The target was a PIN domain-containing protein from Mycobacteriales, possibly one domain of a longer chain: MSGIVFDTAAVLGWIHNHPYPQGIYWSFVEHGGIVVIPAAVLAAAEATERNRDALAVLLDAPHTLVSVLDRAAAADLGALLRRRVHSDQADMLITAAHAITEATSRGWYVLTDRAELLTQIDPKVLFDTLP

The starting binder was a nanobody of 118 residues, numbered here sequentially rather than by an antibody scheme: QVQLVESGGGLVRPGGSLRLSCAASGSSISIYVMGWYRQAPGKQRELVARIFRGGATIYADSVKGRFTISRDNAKNAVYLQMNSLKPEDTAVYYCNALNFGEGVEEYWGQGTQVTVSS

This is the structural model for those sequences.
Amino acid sequence: MSGIVFDTAAVLGWIHNHPYPQGIYWSFVEHGGIVVIPAAVLAAAEATERNRDALAVLLDAPHTLVSVLDRAAAADLGALLRRRVHSDQADMLITAAHAITEATSRGWYVLTDRAELLTQIDPKVLFDTLP
Amino acid sequence: QVQLVESGGGLVRPGGSLRLSCAASGSSISIYVMGWYRQAPGKQRELVARIFRGGATIYADSVKGRFTISRDNAKNAVYLQMNSLKPEDTAVYYCNALNFGEGVEEYWGQGTQVTVSS
Repeated sequence: MSGIVFDTAAVLGWIHNHPYPQGIYWSFVEHGGIVVIPAAVLAAAEATERNRDALAVLLDAPHTLVSVLDRAAAADLGALLRRRVHSDQADMLITAAHAITEATSRGWYVLTDRAELLTQIDPKVLFDTLP
Repeated sequence: QVQLVESGGGLVRPGGSLRLSCAASGSSISIYVMGWYRQAPGKQRELVARIFRGGATIYADSVKGRFTISRDNAKNAVYLQMNSLKPEDTAVYYCNALNFGEGVEEYWGQGTQVTVSS
């Protein structure tokens, strides 16, 4: 199964009809892939986006998966941050770490506008940069 | 504006391999989503493989596990490695460049013939 992980900017870009996140989304969906939105990323998008109907369209689409931040996922992203960042920065990096761990566990790319930050946290992360 | 020229097509026996190349000129492919399509006589053109700017890939079900798309932005080129070829892979293969910017930009090559026959 093929897929891609959306970071916060990709989610917001999609619901605002930006061409690149829309094009990526439909390319994966139309060819049997999925788009993963990490729950921490979804929380950040929910805090920012006022158009609840547009967000609901994305979330209700059959090929969109919201990945949970359960105890195992929390342990994984916590371990990543503990290795790579100072402890006083960890709280601010939860969305990035969740996107990284969801992508690396699948061997998938993150669609993001903050590739430099993701790479500093995990040099092995694969990404495609929003224009 | 980008110009695309395919090469590497030919006649091959079933089970054989070919490597298609797509040379781009006019501008860098680094901003494009690149792809290979094919069209057999009497059929509609179909997507074979697509490779995104960062390297993520999509394949048609009929070629998964047999074909590999790759890109080399430094050489301004895209490749399709085709293994375990079957007669039903016989088609003209087209390179495609797609930019999802304001007003979708799309460019096509002229095609290269692949014939899989005993």

The site on the target combined a helical stretch (Pro19, Tyr20, Gly23, Ile24, Ser27, Phe28 and His31), a strand (Phe127 to Thr129) and nearby loop residues (Gly32, Tyr109, Leu130 and Pro131). The nanobody met it mostly through CDR2, with additional contacts from Val33 in CDR1, Phe100 in CDR3 and Leu47 in the framework.

All structures and binding outcomes here were computer predictions, not measurements. Each trial made one mutation in the best design so far, called the reference, and was compared with it.

## Trial 1: I58W

At first look, I58W seemed to hurt predicted binding badly. The binder's Ile58, in CDR2, had rested against Ser27, Phe28 and His31 on the target helix. With tryptophan there, the complex could not be modelled reliably. The large, rigid indole probably needed more room than the helix left it. The starting design remained the reference.

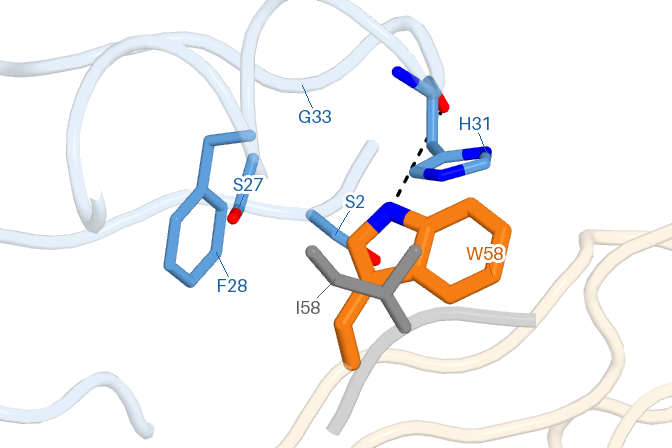
I58W near the target's Ser27, Phe28 and His31, with the old side chain in gray, the new one in orange and target residues in blue. In every panel, a dashed line is a polar contact in that particular model; a bond that most other predictions lack is treated as absent in the text.

## Trial 2: I58V

I58V improved predicted binding. Valine, one carbon smaller than isoleucine, kept the packing on the target's Ser27 and Phe28 but let go of His31. Meanwhile, the binder's framework residue Lys64 gained a hydrogen bond to the His31 backbone. Taken with the tryptophan result, this suggested a tight space in which a smaller side chain let the surfaces settle together. I58V was carried forward in the new reference.

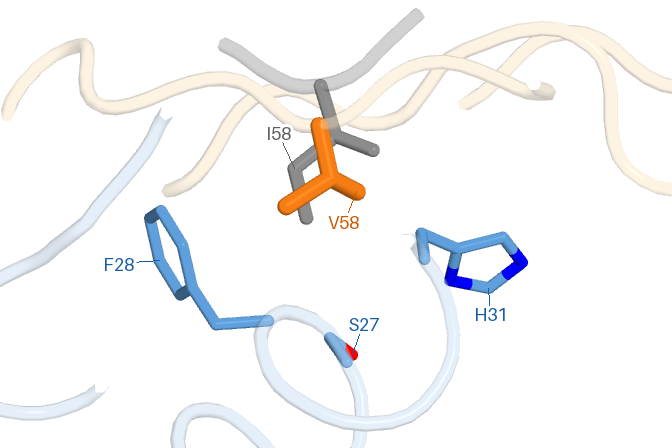
I58V beside the target's Ser27, Phe28 and His31.

## Trial 3: A56F

The A56F variant's predicted engagement with the target faded sharply. In the reference, the methyl group of CDR2's Ala56 lay against the target's Phe28 and Tyr109. Aromatic neighbours can make another ring look attractive, but this variant had no dependable binding pose. Alanine may already have filled the available space, and it was retained.

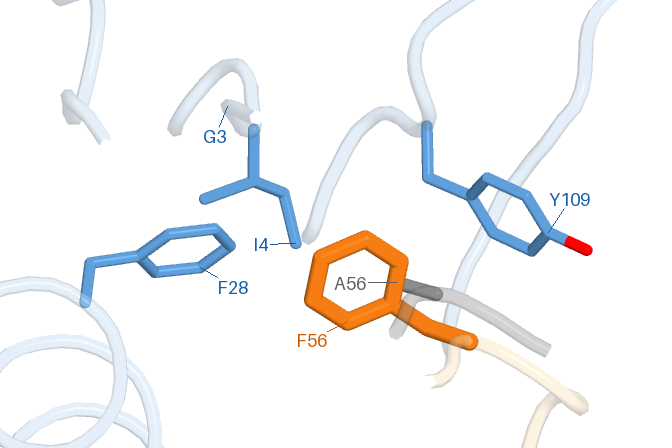
A56F with the target's Phe28, Tyr109, Gly3 and Ile4.

## Trial 4: Y59N

The binder next received Y59N, and the predicted outcome was essentially no change. Tyr59 in CDR2 only grazed the target's His31, and asparagine did the same. With so little contact, trading a ring for a small amide apparently cost little and offered little. The reference kept tyrosine.

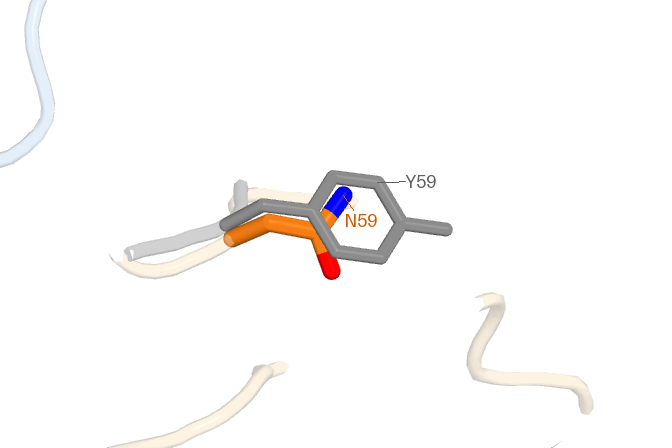
Y59N, with no target residue near enough to be drawn.

## Trial 5: V33I

Predicted binding with V33I worsened greatly. The binder's Val33, in CDR1, had packed against the target's Tyr20. Isoleucine added just one carbon, yet no convincing complex emerged. A conservative mutation can still be disruptive where the fit is close, which may have been the case here. Valine stayed.

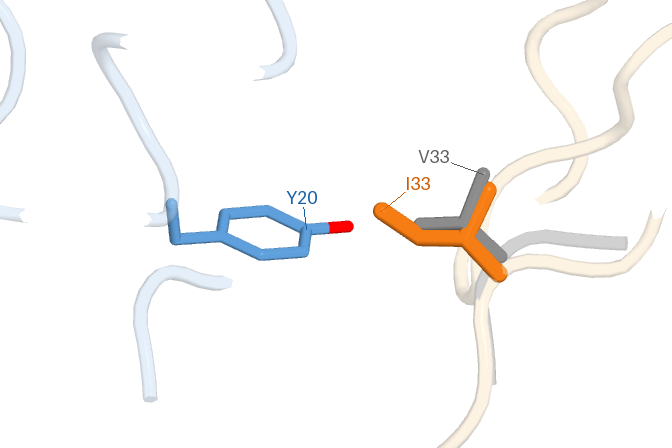
V33I next to the target's Tyr20.

## Trial 6: L98I

On a quick assessment, L98I seemed to help predicted binding. Neither leucine nor isoleucine at this CDR3 position made lasting contact with the target, so the contacts did not explain the gain. Moving the side chain's branch closer to the backbone might have influenced the loop's shape, but that was only a conjecture. L98I joined I58V in the reference.

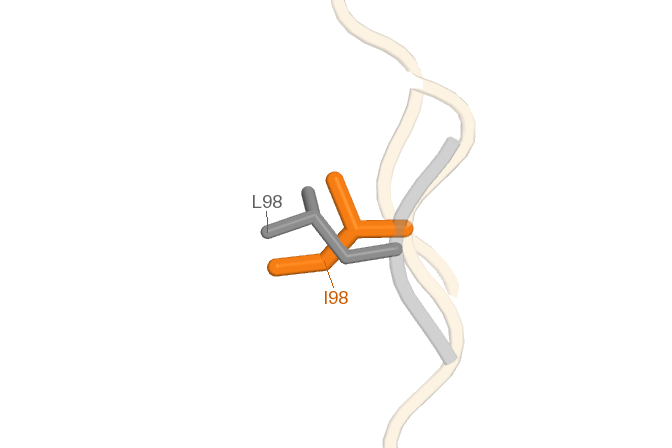
L98I, with no target residue within drawing range.

## Trial 7: G54P

G54P severely weakened predicted binding. In the reference, the backbone of CDR2's Gly54 formed a hydrogen bond with the target's Asp128. The proline variant could not be placed on the target with confidence. Proline has no backbone NH to donate and cannot adopt many of the conformations open to glycine, and either limitation could have disrupted this turn. Glycine was kept.

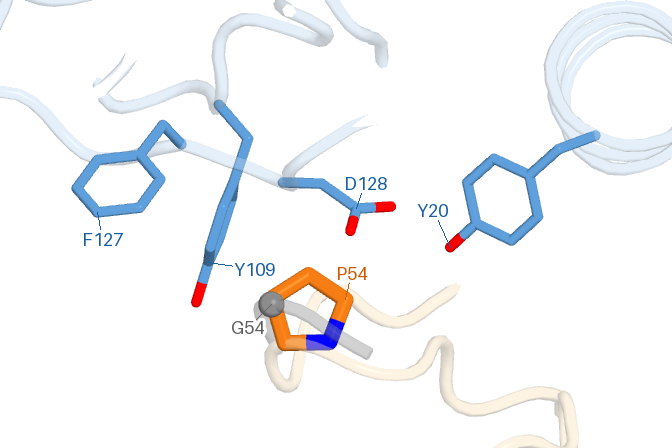
G54P among the target's Tyr20, Tyr109, Phe127 and Asp128.

## Trial 8: F100V

With F100V, the modelled engagement with the target fell steeply. Phe100 in CDR3 had covered the target's Pro19, Tyr20 and Gly23, whereas valine reached only the first two. The binder's Phe52 gained contact with Tyr20, evidently without making up the difference. Because glycine has no side chain, Gly23 leaves a hollow on the helix, and valine was probably too short to fill it. The reference was unchanged.

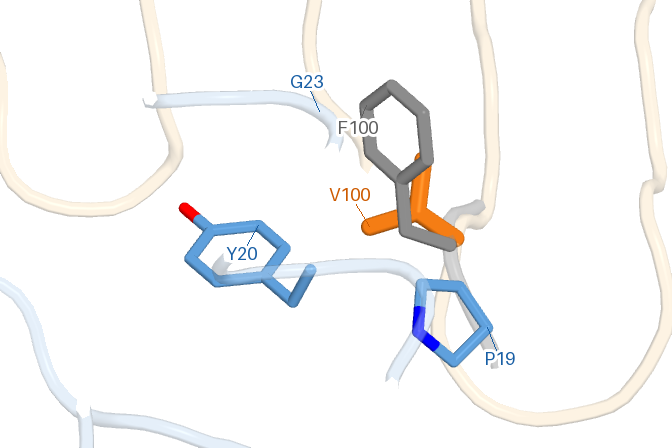
F100V against the target's Pro19, Tyr20 and Gly23.

## Trial 9: R53Y

The mutation R53Y was introduced, and the result was a decline in predicted binding. Arg53 in CDR2 had packed on the target's Tyr20 and Pro131, formed a salt bridge with Asp128 and hydrogen-bonded to the Thr129 backbone. Tyrosine preserved the packing and used its own backbone to bond with Tyr20 and Asp128. The binder also gained a Phe52 contact with Tyr20 and a Gly55 backbone bond to Asp128.

However, the salt bridge and the Thr129 bond were gone. Those losses seemed to outweigh the additions, so arginine remained.

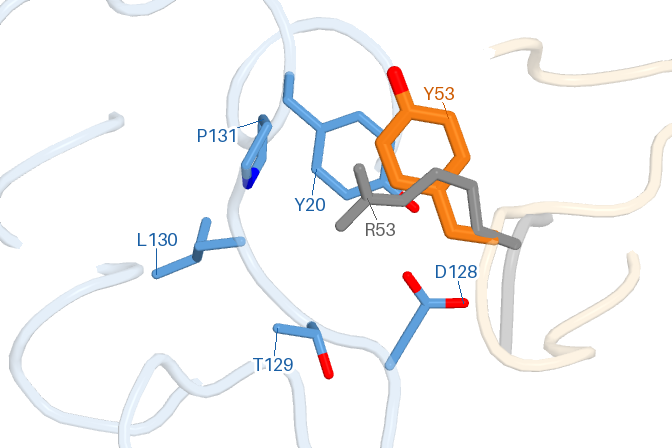
R53Y with the target's Tyr20, Asp128, Thr129 and Pro131.

## Trial 10: F100M

Binding with F100M was predicted to improve. Like phenylalanine, methionine reached from CDR3 across the target's Pro19, Tyr20 and Gly23, and it added a backbone-to-backbone hydrogen bond with Tyr20. The binder's Phe52 also packed on Tyr20, though that had happened with valine too and was unlikely to explain the gain alone.

The three residues tried here suggested that reach mattered more than aromaticity. Methionine's flexibility may have let the backbone approach while the side chain still covered Gly23. The reference now carried I58V/L98I/F100M.

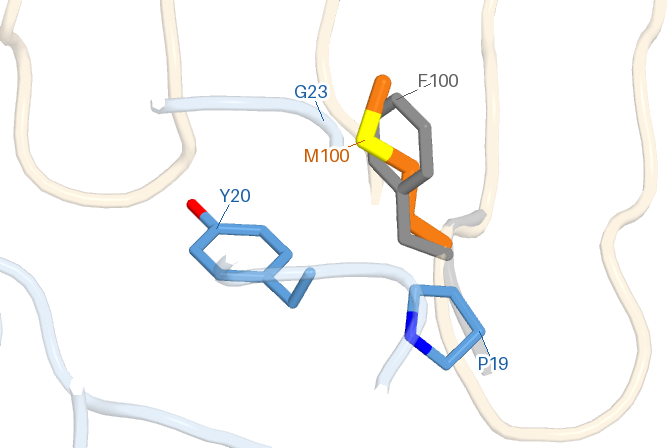
F100M against the target's Pro19, Tyr20 and Gly23.

## Trial 11: F52Y

A first look at F52Y suggested serious harm to predicted binding. Phe52 in CDR2 sat at the centre of the interface, touching the target's Tyr20, Ile24, Ser27 and Phe28. Adding a hydroxyl left the variant without a trustworthy pose. In this largely nonpolar pocket, the hydroxyl may have lacked either room or a hydrogen-bonding partner. Phenylalanine was retained.

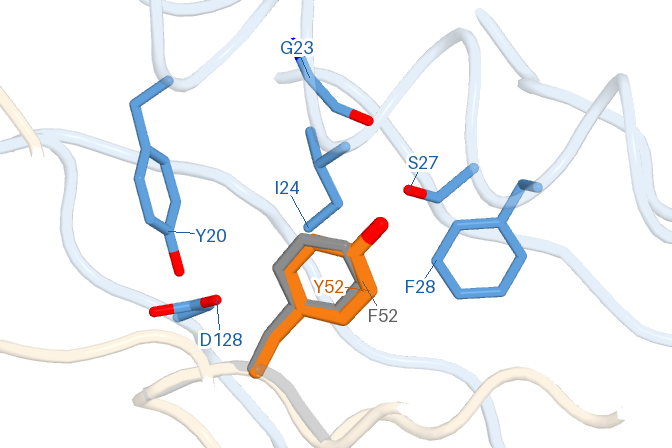
F52Y, laid onto the earlier design's pose, among the target's Tyr20, Ile24, Ser27 and Phe28.

## Trial 12: R53T

R53T weakened predicted binding. In this reference, the binder's Arg53 packed on the target's Tyr20 and Pro131, bonded to Tyr20 through its own backbone, and reached the Thr129 backbone. Threonine kept the backbone bond to Tyr20 and added another hydrogen bond there, but lost the packing and the link to Thr129. Nearby, the binder's Gly55 and Ala56 gained backbone bonds to Asp128 and Phe52 touched Gly23, while Ala56 left Phe28.

Both replacements for arginine had lost the Thr129 bond, which pointed to the value of a long hydrogen-bond donor. Arginine stayed.

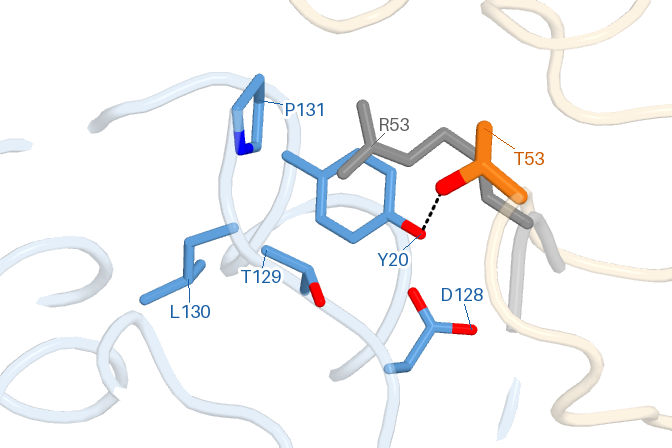
R53T with the target's Tyr20, Asp128, Thr129 and Pro131.

## Trial 13: F52N

The F52N variant's computed engagement with the target dropped drastically. Where the binder's ring had spanned the target's Tyr20, Ile24, Ser27 and Phe28, asparagine yielded no reliable arrangement. A short, polar amide would probably leave much of the pocket empty and be costly to bury. The reference stood.

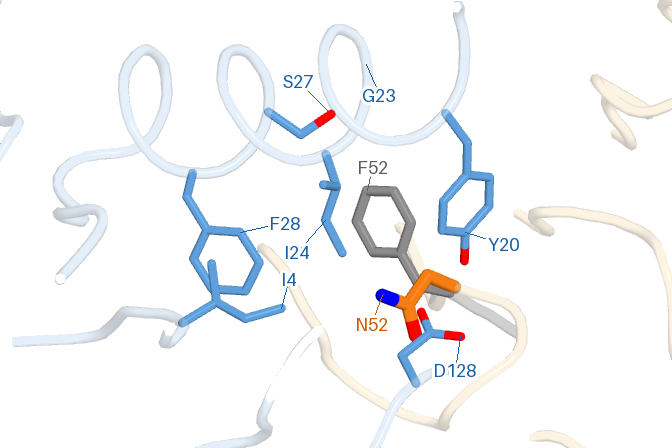
F52N, overlaid on the earlier design's pose, with the target's Tyr20, Ile24, Ser27 and Phe28.

## Trial 14: G55R

G55R was made in the binder, and predicted binding declined. The backbone of Gly55, in CDR2, had hydrogen-bonded to the target's Tyr109. Arginine kept that bond, packed on Tyr109 and added a backbone bond to Asp128, though no salt bridge. The binder's Ala56 also gained packing and a backbone bond with Asp128, and Phe52 touched Gly23.

These added contacts did not account for the decline. One possibility was strain in a turn that suited glycine, which was kept.

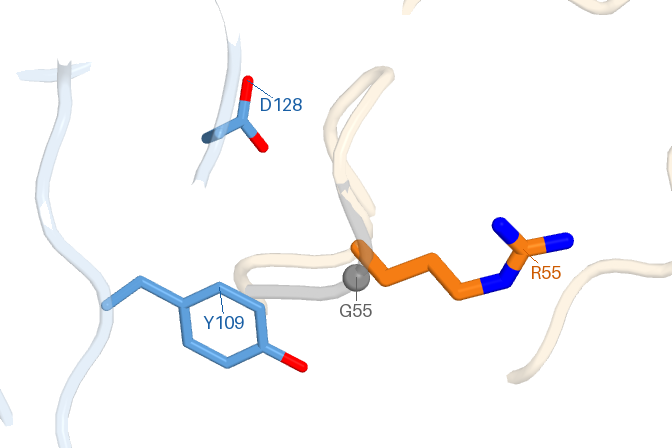
G55R beside the target's Tyr109 and Asp128.

## Trial 15: G101M

Predicted binding with G101M held about level. Gly101 in CDR3 had only brushed the target's Pro19, while methionine packed on Pro131. The binder's Phe52 gained contact with Gly23, but its Val104 lost contact with Pro19. The gains and the loss may have cancelled, and the mutation was not adopted.

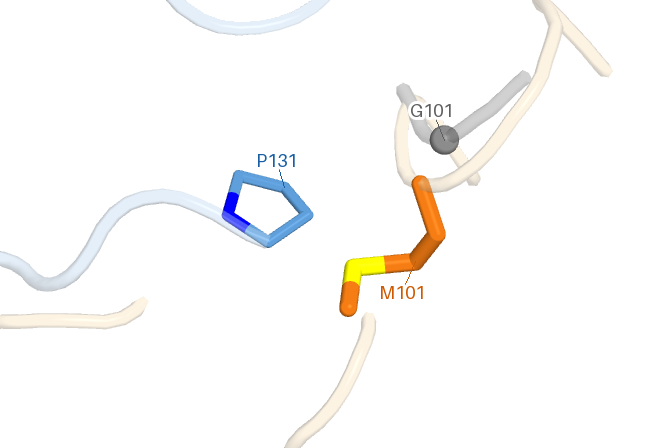
G101M near the target's Pro131.

## Trial 16: Y59N

Revisited in the updated reference, Y59N seemed neutral for predicted binding. As before, both tyrosine and asparagine at this CDR2 position made only glancing contact with the target's His31. The intervening CDR3 mutations had apparently given it no larger role, and tyrosine remained.

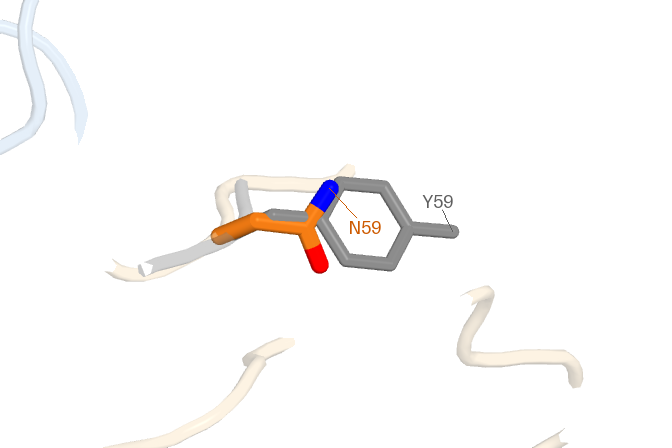
Y59N, with no target residue close enough to appear.

## Trial 17: F52I

F52I greatly weakened predicted binding. Isoleucine in CDR2 kept the contact with the target's Ile24 and picked up Asp128, but gave up Tyr20, Ser27 and Phe28. The binder also lost Arg53's backbone bond to Tyr20, Ala56's packing on Phe28 and Val104's packing on Pro19, while Val58 gained His31.

Hydrophobicity alone was evidently insufficient. Together with tyrosine and asparagine, this result suggested a pocket matched to a flat, wholly nonpolar ring. Phe52 stayed.

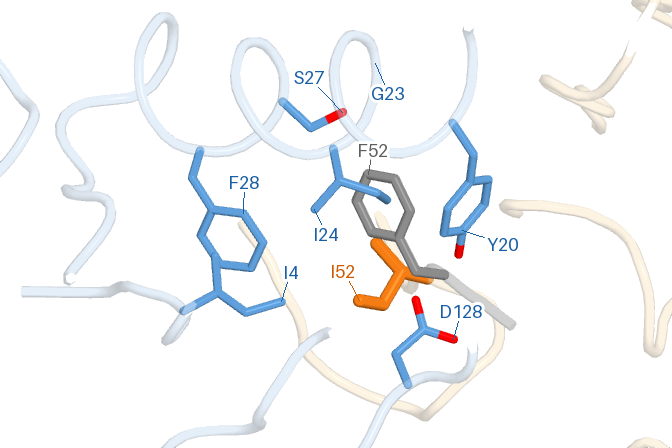
F52I among the target's Tyr20, Ile24, Ser27, Phe28 and Asp128.

## Trial 18: R50W

The R50W variant's engagement with the target was predicted to fade markedly. Arg50 in CDR2 had hydrogen-bonded to the target's Ser27, whereas tryptophan merely leaned against it. The binder's Val58 gained His31, but Ala56 lost Phe28 and Val104 lost Pro19. The bulky ring probably shifted the binder as well as removing a polar anchor. The reference kept arginine.

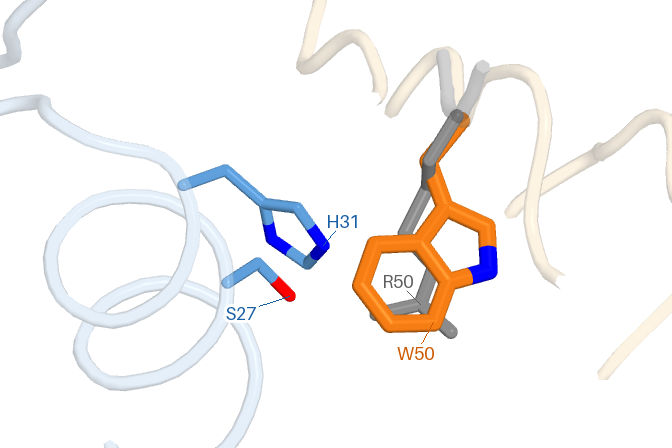
R50W beside the target's Ser27 and His31.

## The final design and what the target favored

The best design carried I58V/L98I/F100M. It had a confidently modelled interface and was predicted to bind far better than the starting nanobody: QVQLVESGGGLVRPGGSLRLSCAASGSSISIYVMGWYRQAPGKQRELVARIFRGGATVYADSVKGRFTISRDNAKNAVYLQMNSLKPEDTAVYYCNAINMGEGVEEYWGQGTQVTVSS

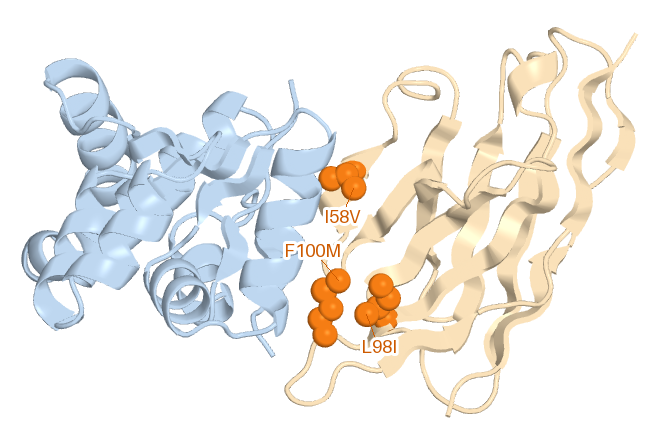
The whole final complex, with the target in pale blue, the binder in pale orange and the side chains that differ from the start as orange spheres.

The predictions favored a close nonpolar fit along the target helix. That meant phenylalanine at binder position 52, against the target's Tyr20, Ile24, Ser27 and Phe28, surrounded by the compact binder residues Val33, Ala56 and Val58. At position 100, they favored a long, flexible, nonpolar side chain covering the target's Pro19, Tyr20 and Gly23. Isoleucine was preferred at 98 for reasons the contacts left unclear.

Around that core, the predictions favored arginines at binder positions 50 and 53, bonding to the target's Ser27 and the Thr129 backbone respectively. They also favored glycines at 54 and 55, whose backbones met the target's Asp128 and Tyr109. Binder positions 59 and 101 tolerated the mutations tried without benefiting.

The changes to avoid, by these predictions, were extra bulk at 33, 56 or 58, a short side chain at 100, and replacement of Phe52, either arginine or either turn glycine. Additional contacts were no guarantee of better predicted binding, and the gains all came from modest exchanges of one nonpolar side chain for another.